# Designing a minibinder for a fibronectin type-III domain

The target is a fibronectin type-III domain-containing protein from Caldanaerobacter subterraneus subsp. tengcongensis.

Target sequence: MTVPDEPVGFWVESIPGNDHTLLLTWSETKGAKYYEIYLVSDSTYKFIASTDKLEYYVTNLSPNTKYTFALIAVNELGPSNFVTASSTTDRGGHHHHHH

Starting binder: NESLKALKKRLEKAYKKFERDLEKALKNGDKIEAREIIINAFARLREALQKTGNPEQKALIKRFISKLRKVYPEIFKNQ

Here is the predicted structure of the unmutated complex.
């Protein structure tokens, strides 16, 4: 009866052709009931979502922008240690802007 | 060099502020803010733990981390 292990295999990937979304993936964590995902900015953690799956698409992001996320595993006794990972959103396709 | 007694007072003061902030978020029904308050408190305690090499200070900080972990299940049991 302990908090979950620290998550492993946490990766953040850009999606070619999608400049507003990043894909987060990780490995199944011993002791986890679910996971929480946070956006990290200047050592401040802002909640994004909880999930019982091993992946999450973070949407509505700015293009060509670096984002850092934290992942914890959670059970009835509380959270694991954090892990963090970062990636940069795609620039996407270009068109001349006429506005 | 901060004494163990001074660290304990500083951590107790920070923990009281954390409790007031959390109580306000819960009174407002803002469970997202409550999660953020809790996880940011963990982050600050882990930073403090990393910054000290003193075993007695580490033990004190770990005791506050353990106390904080007990709050999490009470608030998020039905997730």
């Amino acid at each position: 009866m302990t908090v979950p292990d620290e998550p492993v295999g946490f990766w953040v990937e850009s999606i070619p052709g999608n400049d507003h979304t990043l894909l987060l993936t990780w490995s199944e964590t011993k002791g986890a009931k679910y996971y929480e995902i946070y956006l990290v900015s200047d050592s401040t953690y802002k909640f994004i979502a909880s999930t019982d799956k091993l992946e999450y698409y973070v949407t509505n992001l700015s293009p060509n922008t670096k984002y850092t996320f934290a992942l914890i595993a959670v059970n009835e006794l509380g959270p694991s240690n954090f892990v963090t990972a970062s990636s940069t959103t795609d620039r996407g396709g270009h068109h001349h802007h006429h506005h | 060099n901060e004494s163990l007694k001074a660290l304990k007072k500083r951590l107790e003061k920070a923990y009281k502020k954390f409790e007031r902030d959390l109580e306000k978020a819960l009174k407002n029904g803002d469970k997202i803010e409550a999660r953020e308050i809790i996880i940011n408190a963990f982050a600050r305690l882990r930073e403090a733990l990393q910054k000290t090499g003193n075993p007695e200070q580490k033990a004190l900080i770990k005791r506050f981390i353990s106390k904080l972990r007990k709050v999490y299940p009470e608030i998020f049991k039905n997730q």

Every structure and binding outcome here is a computational prediction, not a measurement.

## Where the second and third helices meet the target

How does binding shift, if at all, with Ile32Asp + Glu36Thr + Arg69Gln? It is predicted to rise, and this candidate becomes the reference, the design to beat. On the binder's second helix, Asp32 still rests against target Phe47, while Thr36 keeps the hydrogen bond to that residue's backbone but gives up packing on Phe47 and Lys46. On the third helix, Gln69 retains the backbone bond to target Pro79 and adds packing there. No single replacement can take the credit.

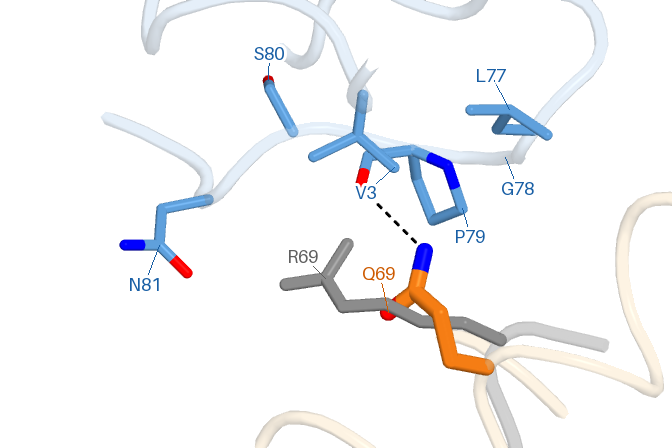
Arg69Gln near target Pro79, with the old side chain gray, the new one orange and target residues blue. Dashes in these pictures mark polar contacts in a single prediction; the text goes by what most predictions agree on, which may be fewer bonds.

Is Arg44Glu + Tyr72Trp + Pro73Ala predicted to bind more strongly? No, more weakly. The binder loses hydrogen bonds from Arg44 to the target's Ser43 backbone, from Tyr72 to target Glu36, and from Gln69 to the target's Pro79 backbone. Ala73 also slips off target Leu77. The lost bonds may matter, but the blame cannot be divided.

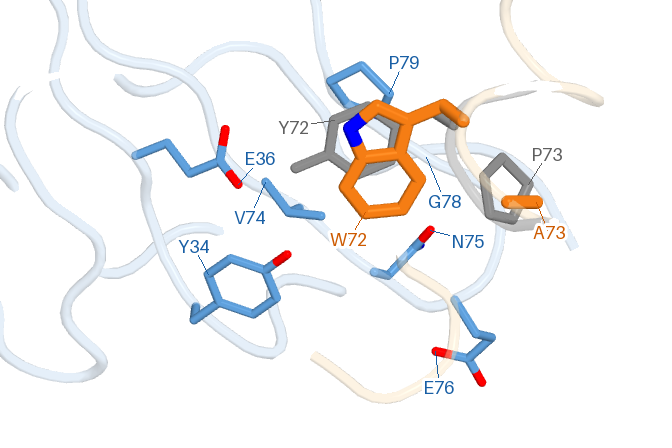
Tyr72Trp + Pro73Ala near target Glu36, Val74, Glu76 and Pro79.

## The second helix and its neighbours

Does Glu47Gln weaken the interaction? Yes, in the model it does. Binder Glu47 only grazes target Ser43, and neutral Gln makes no lasting contact. The effect may be indirect, since binder Arg44 loses its bond to Ser43 and binder Ile39 leaves target Phe82.

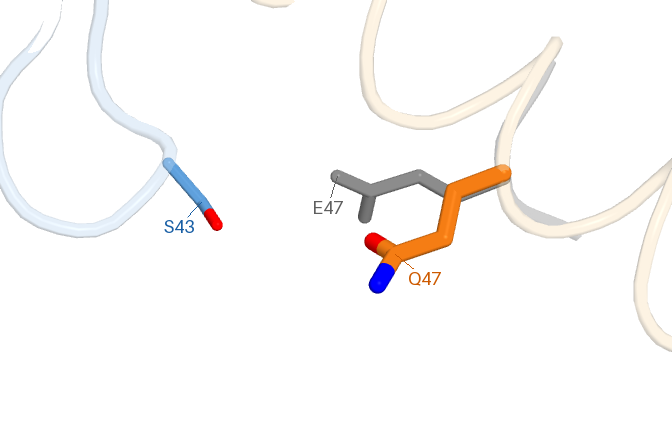
Glu47Gln near target Ser43.

If the reference acquires Arg46Gln, which way does binding move? Sharply downward, the prediction says. Binder Arg46 hydrogen-bonds to Asn81 in a target loop. The shorter, uncharged Gln packs against Asn81 and Phe82 without that bond, although this alone need not explain so large a drop.

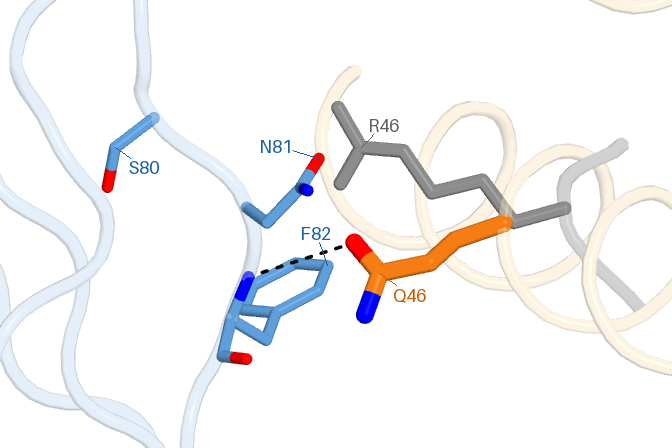
Arg46Gln beside target Ser80, Asn81 and Phe82.

Does Arg35Ile + Ile39Leu + Glu47Asp help, hurt or do neither? It is predicted to hurt badly. In the reference, binder Arg35 forms a salt bridge with target Glu36, and binder Ile39 nestles among target Tyr38, Tyr45, Ile72 and Phe82. Isoleucine cannot supply that salt bridge, but the candidate yields no reliable bound structure from which to identify a cause.

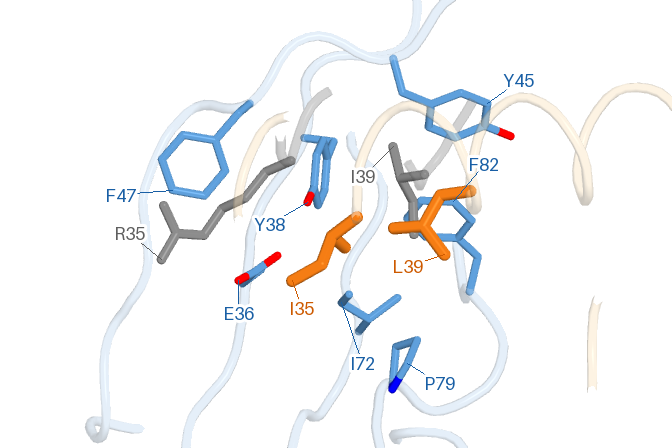
Ile39Leu + Arg35Ile with target Glu36, Tyr38, Tyr45 and Phe47.

What is the verdict on Phe42Gln? Unfavourable: computed binding falls. The binder's Phe42 lies against target Pro79, whereas Gln only brushes the loop from Pro79 to Phe82. An aromatic face probably suits the proline ring better than a polar amide does.

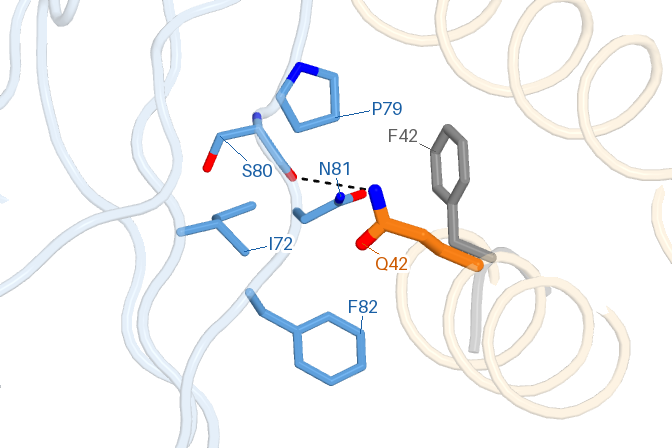
Phe42Gln beside target Pro79, Ser80, Asn81 and Phe82.

What happens to binding with Ile39Gly? It is expected to decline. Without a side chain, binder position 39 scarcely reaches the target's Tyr38, Tyr45 and Phe82, and it loses Ile72. Neighbouring binder residues pick up some packing, apparently too little to make up for the vacated hydrophobic patch.

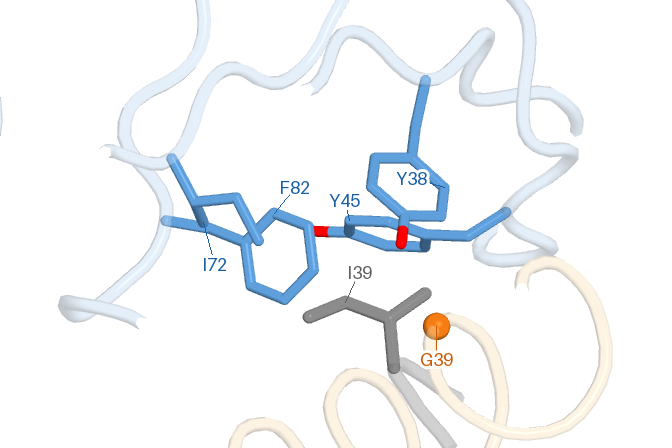
Ile39Gly with target Tyr38, Tyr45, Ile72 and Phe82.

Should Ala43Tyr + Phe76Leu + Gln79Trp bind more strongly? No, the model has it binding far more weakly. Binder Tyr43 keeps target Tyr45 but loses Phe82. Toward the binder's tail, Leu76 gains packing on target Tyr34 and Val74, and Trp79 makes only glancing contact. Binder Arg44 and Gln69 lose their bonds to the target backbone, so the added bulk may disturb the fit.

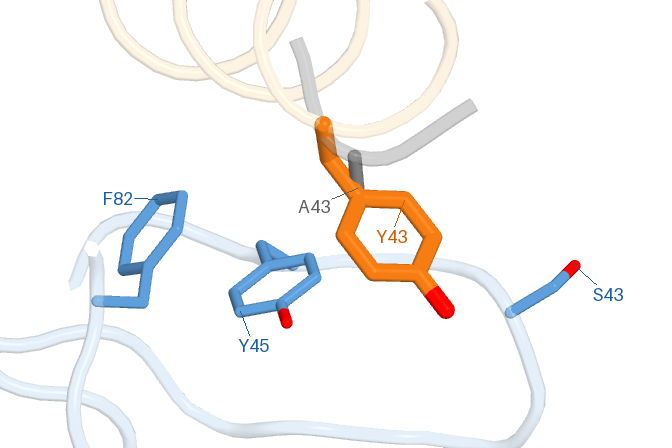
Ala43Tyr near target Ser43, Tyr45 and Phe82.

## Along the target's loops and aromatic patch

Does Pro73Ala alone weaken the interaction? No, it is predicted to tighten, and this candidate becomes the reference. Both side chains pack on target Leu77, and binder Gln69 actually loses its bond to target Pro79, so the contacts do not explain the gain. Alanine may simply sit more comfortably in the third helix.

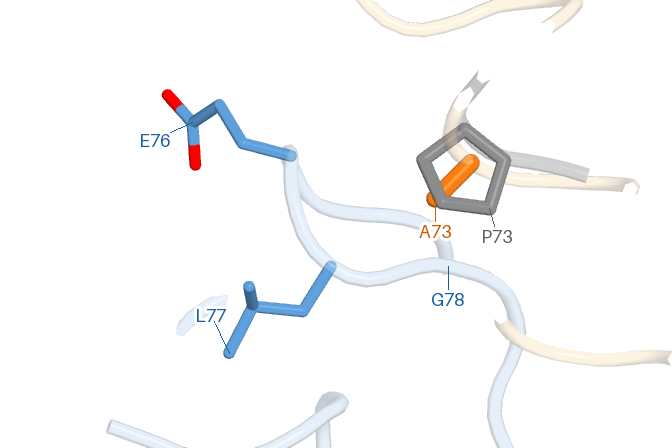
Pro73Ala beside target Glu76, Leu77 and Gly78.

Where would binding go with Arg35Lys + Ala43Lys + Ala73Pro? Steeply down, by prediction. Binder Lys35 preserves the salt bridge to target Glu36 and adds a bond to Ser50. Binder Lys43 bonds to the target's Ser43 backbone as Arg44 lets go of it, and binder Arg46 leaves target Asn81. The candidate also undoes the favourable Pro73Ala, so neither lysine can be judged separately.

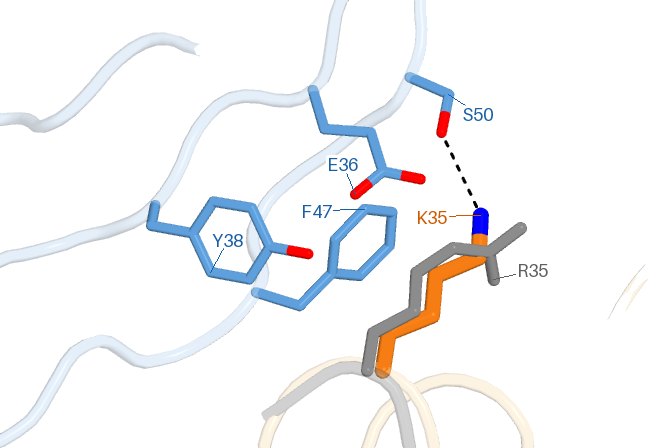
Arg35Lys near target Glu36, Tyr38, Phe47 and Ser50.

On the current reference, is Arg46Gln helpful, harmful or neutral? Harmful, according to the prediction. Gln loses both the hydrogen bond and the packing with target Asn81, leaving only its contact with Phe82.

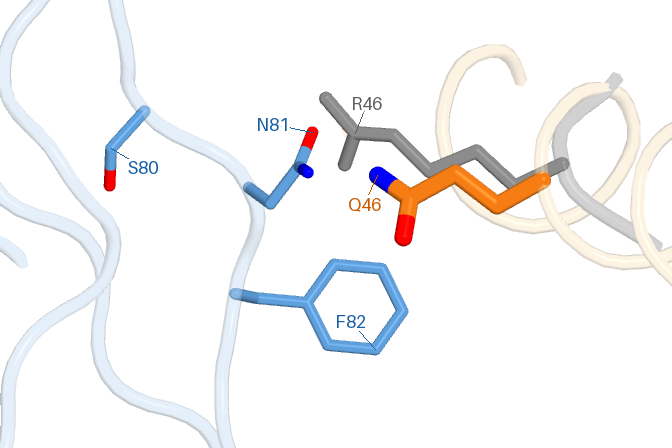
Arg46Gln with target Ser80, Asn81 and Phe82.

How should Arg46Tyr be judged? Neutral: modelled binding is about level, and the reference stays. Tyr packs on target Asn81 without bonding to it and loses Phe82. The hydrogen bond therefore seems dispensable.

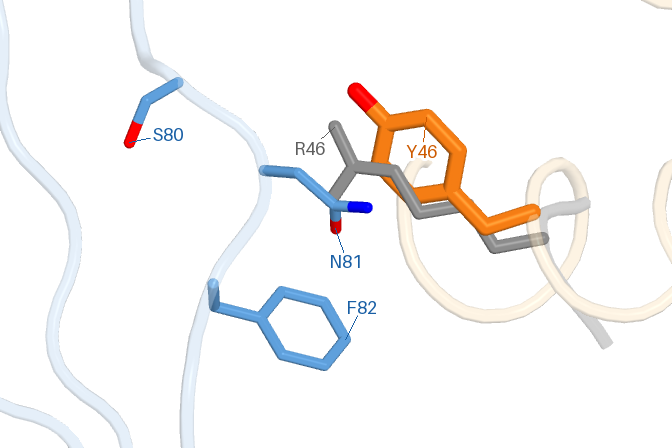
Arg46Tyr with target Ser80, Asn81 and Phe82.

Does Ile39Gly shift binding now that the binder carries Ala73? Yes, predicted binding goes down. Firm packing on target Tyr38, Tyr45 and Phe82 dwindles to faint contact with Tyr38 and Phe82. The repeated result suggests that this patch needs a nonpolar side chain to fill it.

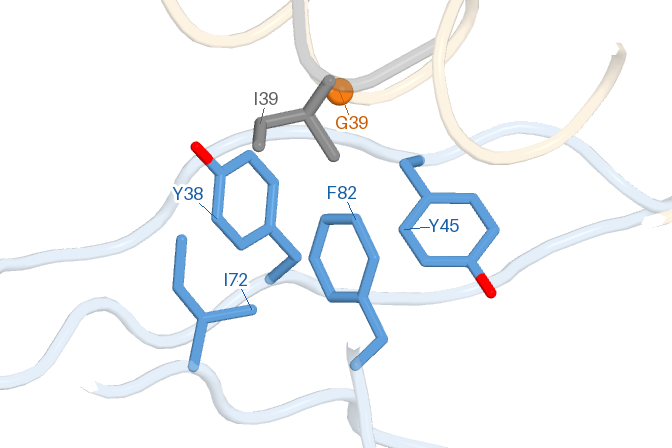
Ile39Gly facing target Tyr38, Tyr45 and Phe82.

Is Arg46Asp expected to bind more strongly? No, it appears comparable, and the reference is kept. Asp reverses the charge and makes no steady contact with the target. Neither positive charge nor contact with target Asn81 looks essential, which leaves the cost of Gln here unexplained.

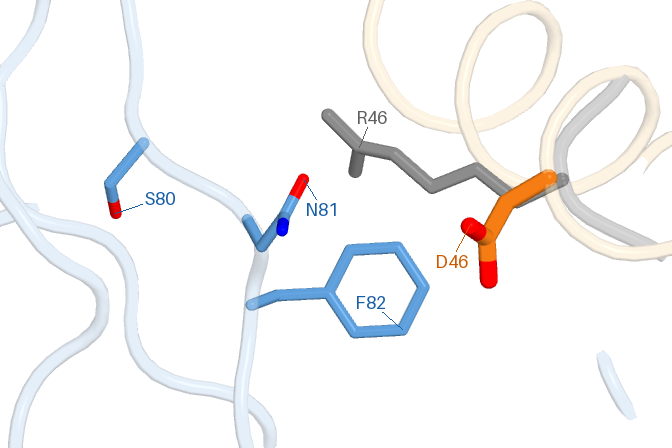
Arg46Asp near target Ser80, Asn81 and Phe82.

## Around the target's Glu36 and Tyr45

Does Tyr72Trp by itself weaken the interaction? Yes, the model says so. Trp keeps the packing on target Val74, Gly78 and Pro79, but presses against target Glu36 where Tyr formed a hydrogen bond. The larger ring may be unable to aim its donor at the carboxylate.

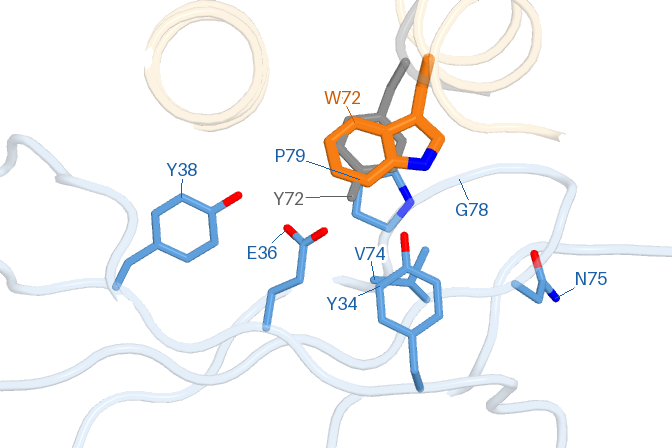
Tyr72Trp among target Glu36, Val74, Gly78 and Pro79.

If the reference takes on Tyr72His, which direction does binding move? Strongly upward in the prediction, making this candidate the new reference. His keeps the bond to target Glu36 and the packing on Val74 and Pro79, while releasing Gly78. Elsewhere, binder Arg35 gains target Tyr38, Arg46 bonds to the target's Phe82 backbone, and Gln69 reaches target Val3. A smaller ring that still donates a hydrogen bond may let both helices settle better.

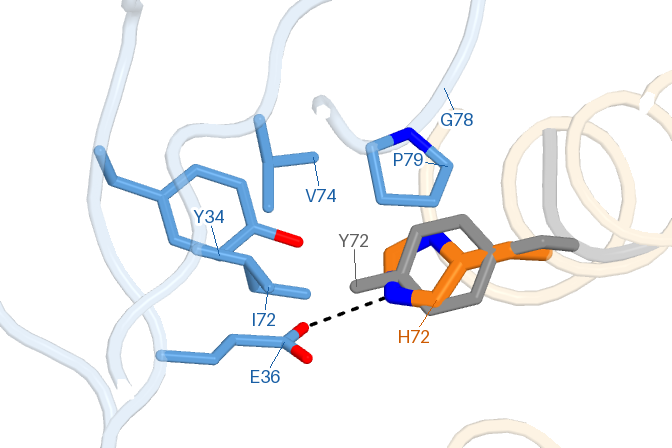
Tyr72His among target Glu36, Val74, Gly78 and Pro79.

How does Ile39Arg rate? It hurts predicted binding severely. Binder Ile39 packs on target Tyr38 and Tyr45, but with Arg no dependable bound arrangement emerges. A long, charged side chain is plausibly a poor match for this hydrophobic surface.

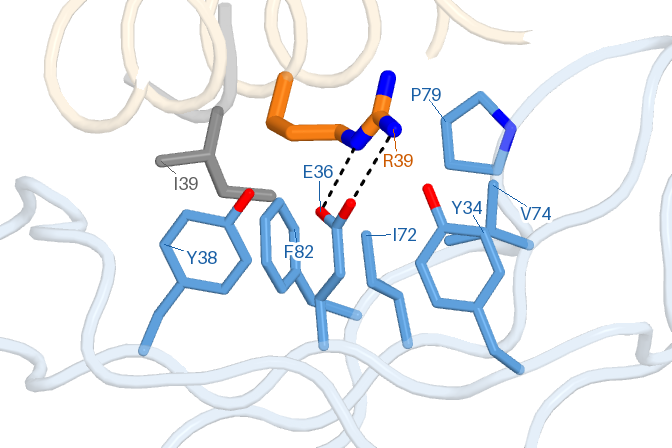
Ile39Arg with target Tyr38, Ile72, Val74 and Phe82.

What verdict does Asn40Pro earn? Very unfavourable, with a large computed drop. Binder Asn40 hydrogen-bonds to the strand backbone at target Tyr45. Pro keeps the packing there but cannot donate a hydrogen bond, and it probably distorts the second helix. Consistent with that, binder Ile39 leaves Tyr45 and Arg44 loses its bond to target Ser43.

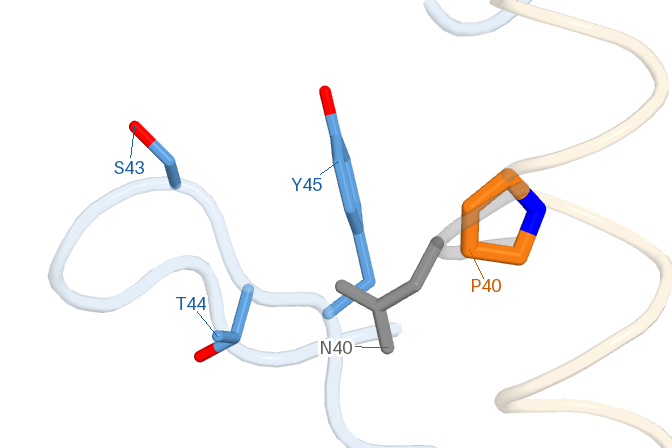
Asn40Pro beside target Ser43, Thr44 and Tyr45.

How does binding respond to Ile39Pro + Glu47Lys + Lys77Arg? It is predicted to fall steeply. The binder shifts on the target, with Pro39 moving from target Tyr38 and Tyr45 to Pro79 and Phe82. Binder Thr36 and Asn40 lose their backbone bonds, and neither Lys47 nor Arg77 holds a contact. The mid-helix proline is a plausible cause, though it is not tested alone.

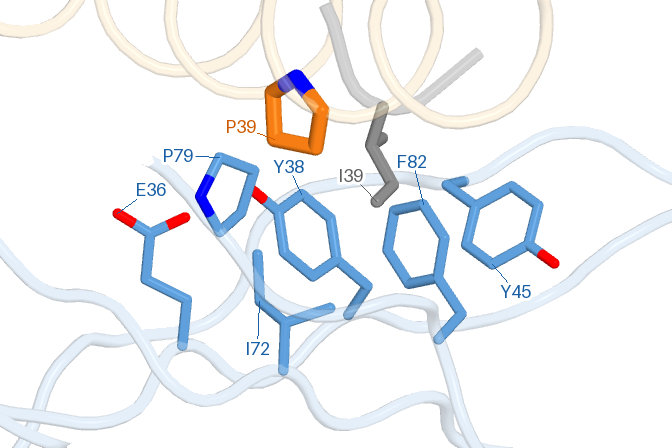
Ile39Pro near target Tyr38, Tyr45, Pro79 and Phe82.

## What this target wants from a binder

The best design carries Ile32Asp + Glu36Thr + Arg69Gln + Tyr72His + Pro73Ala. It is predicted to bind far better than the starting binder, with a confidently modelled interface.

Final binder: NESLKALKKRLEKAYKKFERDLEKALKNGDKDEARTIIINAFARLREALQKTGNPEQKALIKRFISKLQKVHAEIFKNQ

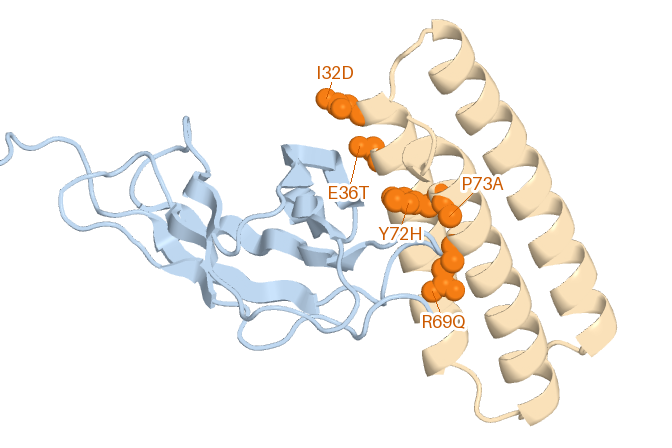
The final complex, with the target pale blue, the binder pale orange and side chains that differ from the start as orange spheres.

On the binder's second helix, the predictions favor nonpolar Ile39 against target Tyr38 and Tyr45, aromatic Phe42 against target Pro79, and Asn40 bonding to the target's strand backbone. The best design also keeps Arg35 paired with target Glu36, small Ala43 against Tyr45 and Phe82, and backbone bonds from Thr36 and Arg44, though none of these positions is tested alone. On the third helix, the predictions favor a compact hydrogen-bonding ring, His72, facing target Glu36, and Ala over Pro at 73.

The predictions argue against Gly or Arg at binder position 39, Pro at 40, Trp at 72, and Gln at 42, 46 or 47. Position 46 otherwise tolerates Tyr and Asp despite its visible bond to the target, so a modelled contact alone does not show that a residue is needed.